The target is an ATP-binding protein from Exiguobacterium.

Target sequence: MGGDHLFFLQMSGTPGSGKSTLAKRIIQHVHAVVIDHDVSKTALLHTLPIGNFSDGEIGKMAYDVDWSLVEYHLSLGQNVILDSPCLYDEMLDKGIAICTKYGATYRYIECRHEDHEEINARLRNRARRPSQIDQVSYENWSKMNAHCKRPTNHPYLQIYTMDNREIPIERIMSYLLKN

Starting nanobody, numbered sequentially along the chain: QVQLQESGGGLVAAGGSLRLSCAASGNIRILLIMGWYRQAPGKERELVASITNDGRTNYADSVKGRFTISRDNAKNTVYLAMASLKPEDTAVYYCAADTINYGGNVPDPLKYADYWGQGTQVTVSS

Structure prediction before any mutation:
């Protein structure tokens, strides 16, 4: 697989922020393994006995599976994309440490979407709904955006991914592949 | 597309103050960062200040403590308040904006900015 450049891309962003869409665009331009947190979590939900574990416990198990797969594929010399929200500082530390261990370049992309345009699109696409929660959903969504973790001591990208017409893929690939 | 329009430049005595404005129009919701550059005659363009859409700011060392960048999301306008002006601040000031924010230890987060204004002249007399 060309050159000696190995990267790990850690992604961040709220549900609906376009992380998976961006990951799919990236692998059209580079060979990389996409590890999807929702895949791991869904497998565990189907396997584990109902009621024995909280949602938080299942999520933690899914992260452990994700990180094991990240490490394995990096050890094989494969580029890896972790398609997962980044909600804890521990996740940043782990991604950076794994990159150091396997000589991979650490990359981080936060997928953002501006509340107003997303909310308008959701409102336009919904039929009439109960009068509850729209304002609360907006506030909760804003809180999740504020809690996304960022690797402030490493270069990272923030990008607006919900406008499919304007994904600047050449600039993103330059970030991923440039030393 | 996005268009940027600067205003507020002019002639001011050393020690004086100015406030530059940059109004954005068009598809402004894709902008994650805006900022100001300046270019003096015979010199390279340099970053002065930047602000992200969530309010994080960055300043060149030469202007820290004298210049303040701010953003009014309701007016889609970014401001540069310039105080204690010096003759070496004389330059054309350009507004820049981008759909990508380069964060972390990045000295020039608008290096590849997609959108630029036409510039406004600031002249500081001795």
């Amino acid at each position: 697989m060309g050159g000696d450049h190995l990267f790990f891309l850690q992604m961040s962003g709220t549900p609906g922020s376009g992380k998976s869409t961006l990951a799919k665009r990236i692998i059209q331009h580079v060979h990389a393994v996409v590890i999807d947190h929702d895949v791991s979590k869904t497998a565990l939900l189907h396997t584990l006995p109902i009621g024995n574990f909280s949602d938080g416990e299942i999520g933690k198990m899914a992260y452990d599976v994700d990180w094991s797969l990240v490490e394995y594929h990096l050890s094989l010399g494969q580029n890896v994309i972790l398609d997962s929200p980044c909600l804890y500082d521990e996740m940043l530390d782990k991604g950076i440490a794994i990159c150091t261990k396997y000589g991979a370049t650490y990359r981080y992309i936060e997928c953002r979407h501006e509340d107003h345009e997303e909310i308008n699109a959701r409102l336009r696409n919904r039929a009439r709904r109960p009068s509850q929660i729209d304002q609360v959903s907006y506030e909760n969504w804003s809180k999740m955006n504020a809690h996304c973790k960022r690797p402030t001591n490493h270069p990272y990208l923030q990008i607006y991914t919900m406008d499919n017409r304007e994904i600047p893929i050449e600039r993103i690939m330059s970030y991923l592949l440039k030393n | 597309q996005v268009q940027l329009q600067e205003s507020g430049g002019g002639l001011v005595a050393a020690g004086g103050s100015l406030r530059l404005s940059c109004a954005a129009s068009g598809n402004i919701r894709i902008l994650l960062i805006m900022g100001w550059y300046r270019q003096a005659p015979g010199k390279e363009r340099e970053l002065v200040a930047s602000i992200t859409n969530d309010g994080r700011t960055n300043y060149a060392d030469s202007v820290k403590g004298r210049f303040t960048i701010s953003r009014d999301n309701a007016k889609n306008t970014v401001y540069l308040a310039m105080a204690s002006l010096k003759p070496e601040d004389t330059a054309v000031y350009y507004c820049a904006a981008d759909t990508i924010n380069y964060g972390g230890n990045v000295p020039d987060p608008l290096k590849y900015a997609d959108y630029w204004g036409q510039g406004t002249q600031v002249t500081v007399s001795s």

All structures and binding effects here are computed predictions that await experimental testing.

## Trial 1

With p.Arg29Gln and p.Leu32Val in CDR1, the binder underperforms the starting design in silico. Arg29 rests against target His116, whereas glutamine only grazes Tyr160. The shorter valine trades target Gln158 and Ile159 for Tyr160, which binder Ile30 stops contacting. The starting design remains the current lead.

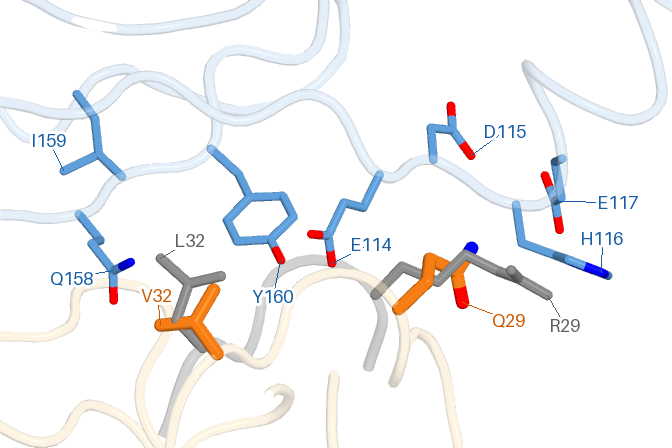
Mutations p.Arg29Gln and p.Leu32Val near target His116, Gln158, Ile159 and Tyr160, with old side chains gray, new ones orange and target residues blue. In every panel, a dashed line is a polar contact in that particular model; the discussion ignores those that don't recur across predictions.

## Trial 2

The CDR3 mutations p.Thr99Ser and p.Asn101Trp are predicted to be severely damaging and are dropped. Thr99 makes little contact, but Asn101 hydrogen-bonds with target Gln158, including backbone to backbone. The mutant cannot be placed reliably, so crowding by tryptophan is only a possible explanation.

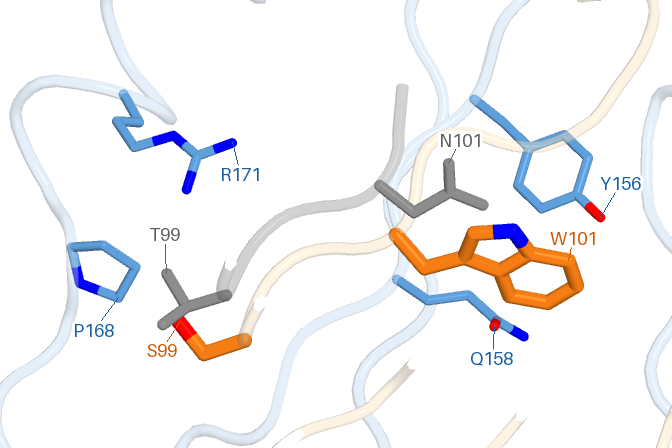
Mutations p.Thr99Ser and p.Asn101Trp with target Tyr156, Gln158 and Arg171.

## Trial 3

Together, p.Ile30Phe in CDR1 and p.Asp54Glu in CDR2 are predicted to improve binding, and this becomes the current lead. Phenylalanine retains contact with target Tyr160 and adds Met162. Asp54 hardly reaches target Arg112 and Arg150, but glutamate, one carbon longer, forms salt bridges with both. These gains apparently outweigh its proximity to the target's negative Glu110 and some lost CDR3 packing.

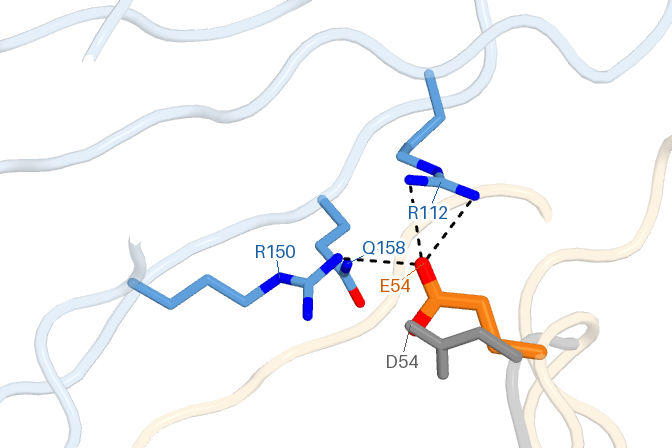
Mutation p.Asp54Glu with target Arg112 and Arg150.

## Trial 4

Combining p.Tyr102Phe with p.Gly104Pro in CDR3 is predicted to diminish binding sharply, so neither is kept. Tyr102 lies against target Leu157 and hydrogen-bonds to Arg171, while Gly104 skims the stretch around Pro155. Phenylalanine lacks the hydroxyl and proline restricts the backbone. Either could matter, but the mutant's placement is too uncertain to tell.

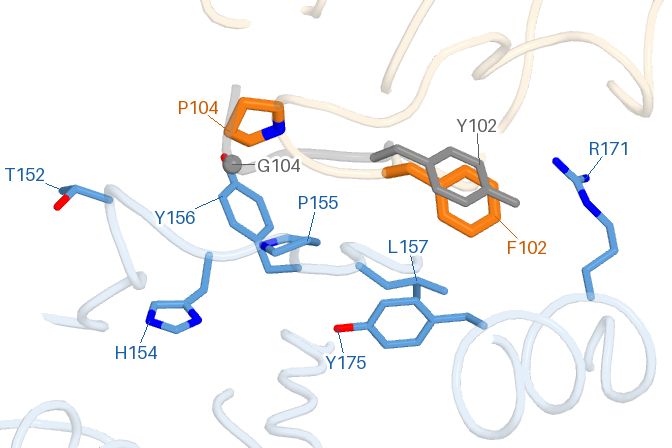
Mutations p.Tyr102Phe and p.Gly104Pro with target Pro155, Leu157 and Arg171.

## Trial 5

A binder carrying p.Phe30Gly and the CDR3 mutation p.Tyr112Glu outperforms the current lead in silico and replaces it. Binder Glu112 preserves tyrosine's backbone hydrogen bond to target Arg171 and adds a salt bridge. Glycine gives up the packing on target Tyr160 and Met162, but binder Asn27 and Arg29 gain hydrogen bonds to Arg165, perhaps because CDR1 can now settle differently.

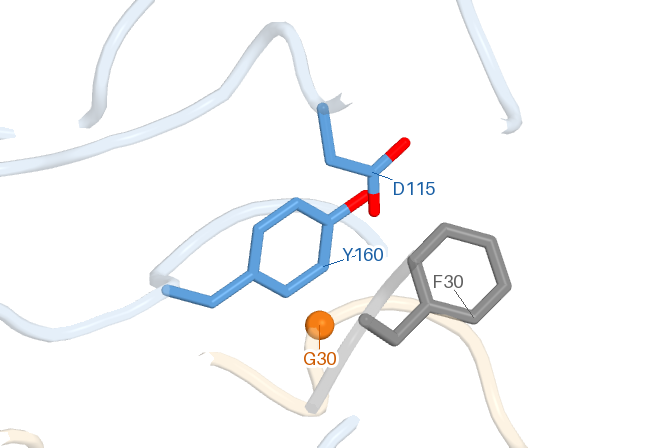
Mutation p.Phe30Gly near target Asp115 and Tyr160, with the old binder overlaid on the new pose.

## Trial 6

The pair p.Leu32His and p.Thr52Leu is predicted to impair binding and is discarded. Leu32 now nestles against target Arg112, Gln158 and Ile159, while histidine contacts Gln158 and Tyr160. Neither residue at CDR2 position 52 steadily touches the target. Binder Arg29 gains a salt bridge to target Glu114, which may not compensate for Glu54 losing its bridges to Arg112 and Arg150.

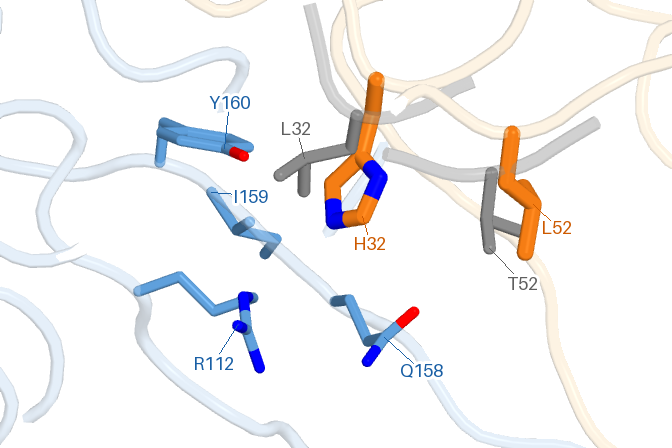
Mutations p.Leu32His and p.Thr52Leu with target Arg112, Gln158, Ile159 and Tyr160.

## Trial 7

Introducing p.Leu32Arg and p.Tyr102Val is predicted to be harmful, leaving the current lead unchanged. The new arginine pairs with target Glu114 but approaches the positive Arg165, and valine loses tyrosine's hold on Leu157 and Arg171. The binder shifts, breaking the bonds from its Asn27 to Arg165 and its Glu54 to Arg150. New salt bridges evidently need not mean a better interface.

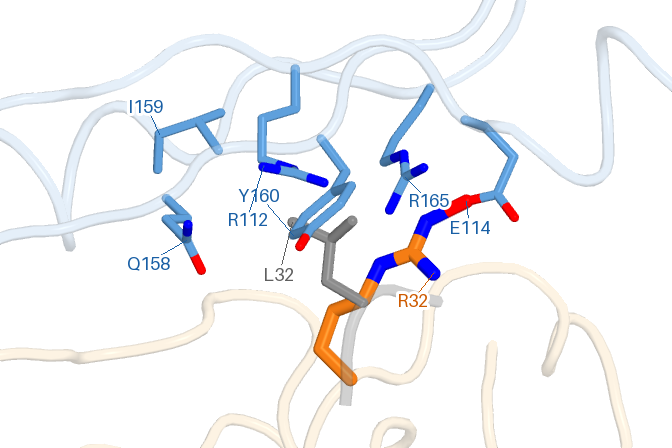
Mutation p.Leu32Arg with target Arg112, Glu114, Tyr160 and Arg165.

## Trial 8

With p.Asn53Leu in CDR2 and p.Gly103Trp in CDR3, the design underperforms by a wide margin in silico and is set aside. Leucine finds target Trp141, and tryptophan keeps glycine's backbone bond to Tyr156 while adding contacts with Tyr156 and Gln158. However, binder Glu54 releases Arg150 and Tyr102 loses its hydrogen bond to Arg171. The added bulk may disturb these polar anchors.

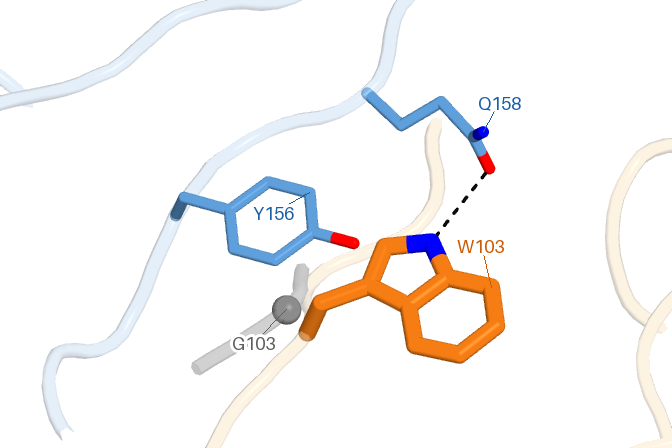
Mutation p.Gly103Trp with target Tyr156 and Gln158.

## Trial 9

Mutations p.Arg29Glu and p.Gly104Lys are predicted to impair binding greatly and are not retained. In the current lead, Arg29 leans on target Tyr160 and makes a backbone hydrogen bond to Arg165, while Gly104 brushes His154 and its neighbours. No dependable pose emerges to show whether the charge reversal or the loss of glycine matters more.

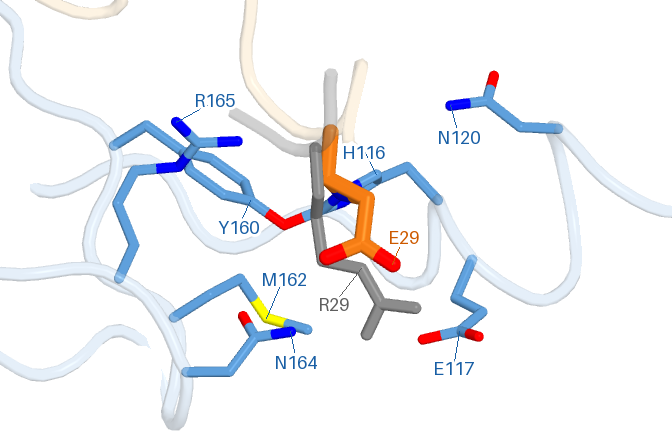
Mutation p.Arg29Glu with target His116, Glu117, Tyr160 and Arg165.

## Trial 10

The current lead stays after p.Gly55Met and p.Gly103Asp, which are predicted to be very harmful. Gly55 in CDR2 has no stable target contact, whereas Gly103 pairs with the backbone of target Tyr156. The mutant's binding mode is unresolved, but alongside trial 8, this suggests that position 103 accommodates side chains poorly.

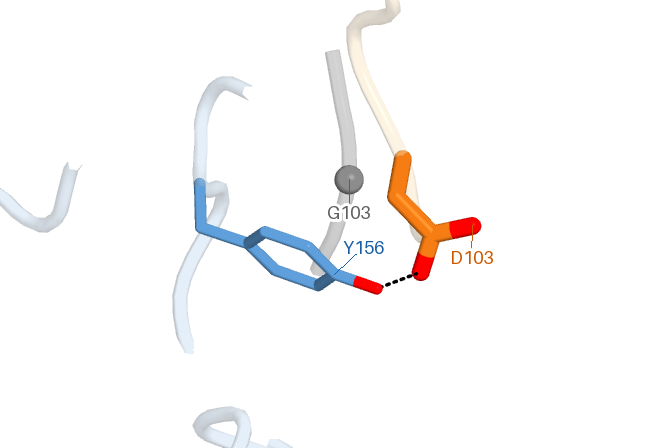
Mutation p.Gly103Asp with target Tyr156.

## Trial 11

In CDR3, p.Gly104Thr and p.Ala113Leu are predicted to diminish binding substantially and are rejected. Neither position has much contact before or after, yet target Arg171 loses its hydrogen bond with binder Tyr102 and its salt bridge with Glu112. The effect may therefore act through loop shape, which glycine's flexible backbone could support.

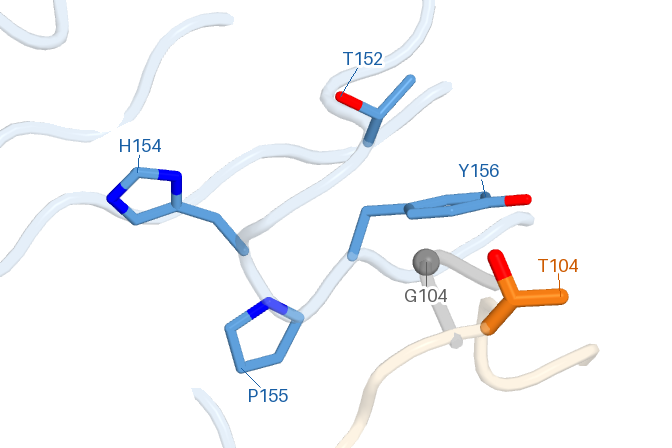
Mutation p.Gly104Thr with target His154, Pro155 and Tyr156.

## Trial 12

The CDR1 pair p.Ile28Gly and p.Leu32Tyr underperforms in silico, so the current lead stands. Tyrosine keeps leucine's partners, adds target Tyr160 and hydrogen-bonds to Gln158, while glycine loses Ile28's faint contact with Arg165. The cost seems to lie elsewhere, as binder Asn27 lets go of Arg165 and Glu112 loses its salt bridge to Arg171.

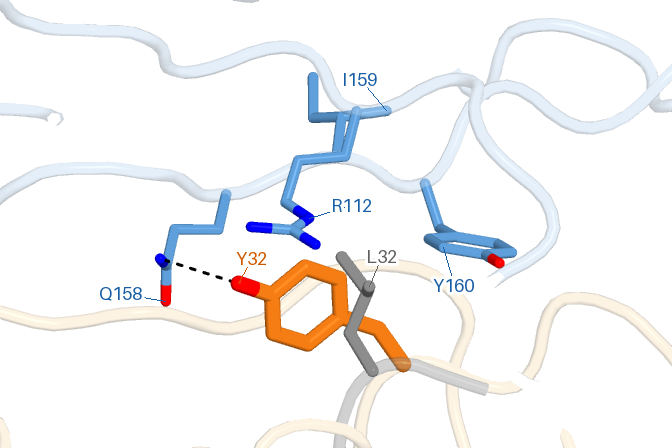
Mutation p.Leu32Tyr with target Arg112, Gln158, Ile159 and Tyr160.

## Trial 13

Pairing p.Thr99Ser with p.Tyr102Asp is predicted to be strongly damaging, and both are abandoned. Serine keeps threonine's contact with target Arg165 and gains a backbone bond to Tyr160. Aspartate still touches Leu157 but loses the hydrogen bond to Arg171, despite its complementary charge. It may be too short to replace tyrosine, although serine could share the blame.

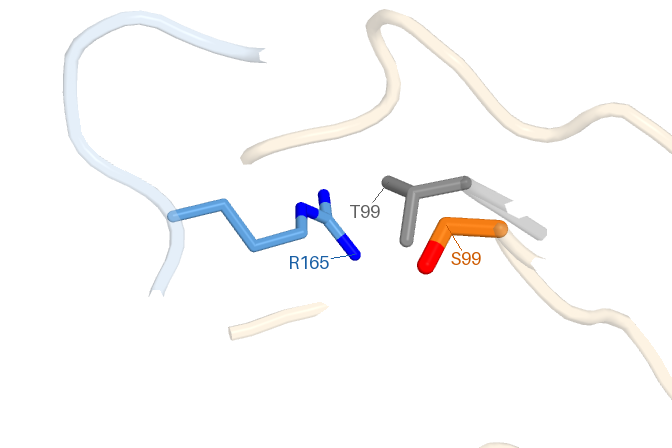
Mutation p.Thr99Ser with target Arg165.

## Trial 14

Mutations p.Asn53Asp and p.Asn101Leu are predicted to boost binding, giving a new current lead. Aspartate turns a glancing contact with target Arg112 into a salt bridge. Leucine preserves the backbone pairing with target Gln158 and exchanges asparagine's other hydrogen bond for packing. That bond thus appears dispensable, though either mutation could supply the gain.

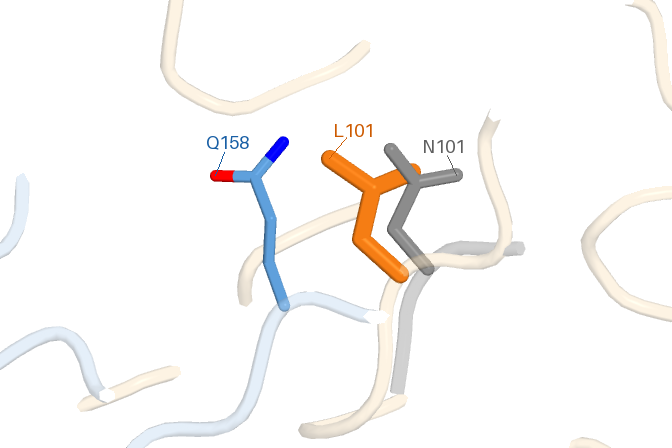
Mutation p.Asn101Leu with target Gln158.

## Trial 15

Adding p.Gly30Lys and the CDR3 mutation p.Asp98Pro is predicted to be highly damaging, so the current lead is kept. Lysine, like glycine, makes only marginal contact, while proline removes Asp98's salt bridge to target Arg171. The binder moves, and its Tyr102 also loses the hydrogen bond to Arg171. Weakening that anchor is a plausible cause.

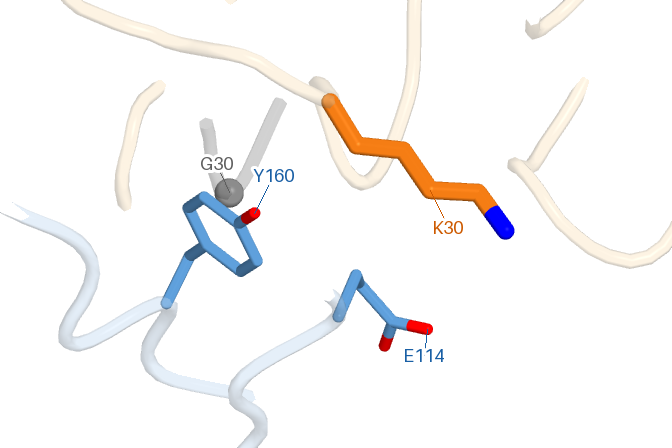
Mutation p.Gly30Lys near target Glu114 and Tyr160, with the old binder overlaid on the new pose.

## Trial 16

In CDR2, p.Thr52Ser and p.Arg56Ile are predicted to be tolerated, with essentially no change, and are not carried forward. Isoleucine removes a positive charge near target Arg150, but neither new residue makes a lasting contact. The apparent repulsion may have cost little.

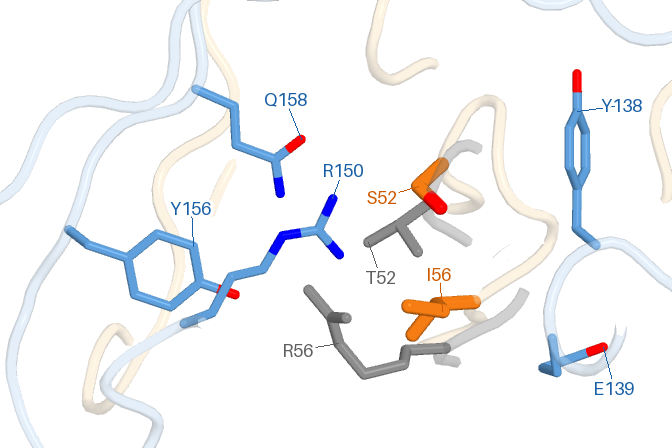
Mutations p.Thr52Ser and p.Arg56Ile near target Tyr138, Glu139 and Arg150.

## The resulting design

The best design comes from trial 14 and carries p.Ile30Gly, p.Asn53Asp, p.Asp54Glu, p.Asn101Leu and p.Tyr112Glu. It far outperforms the start in silico, with a confidently modelled interface.

Final sequence: QVQLQESGGGLVAAGGSLRLSCAASGNIRGLLIMGWYRQAPGKERELVASITDEGRTNYADSVKGRFTISRDNAKNTVYLAMASLKPEDTAVYYCAADTILYGGNVPDPLKEADYWGQGTQVTVSS

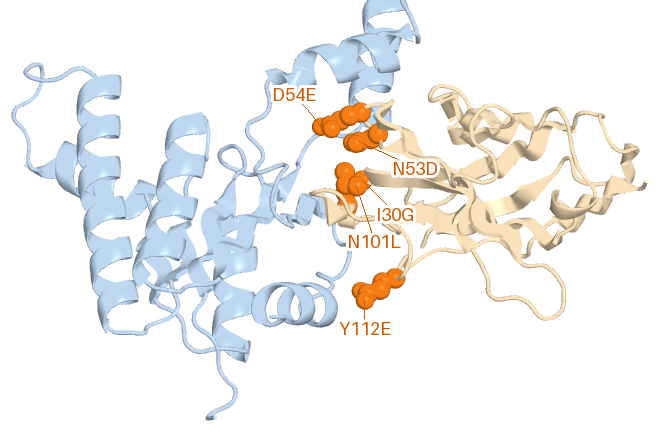
The final complex, with the target pale blue, the binder pale orange and side chains that differ from the start as orange spheres.

## What the target wants

The predictions favor a CDR3 that pairs with the target's exposed strand, joining the backbones of binder Thr99, Leu101 and Gly103 to target Tyr160, Gln158 and Tyr156. Binder Ile100 and Tyr102 cover target Leu157, with tyrosine also hydrogen-bonding to Arg171. A medium-sized hydrophobic residue at binder position 32 appears to suit the neighbouring surface.

They also favor acidic side chains facing the target's arginines. Binder Asp98 and Asp114 pair with Arg171, which Glu112 also contacts, while Asp53 and Glu54 engage Arg112 and Glu54 reaches Arg150. In CDR1, glycine at position 30 accompanies backbone bonds from Asn27 and Arg29 to target Arg165.

Because mutations came in pairs, individual effects remain inferences. Still, the predictions argue against replacing binder Arg29, Leu32, Thr99, Tyr102, Gly103 or Gly104, placing tryptophan at position 101, or gaining local contacts at the expense of the bonds to target Arg150, Arg165 and Arg171.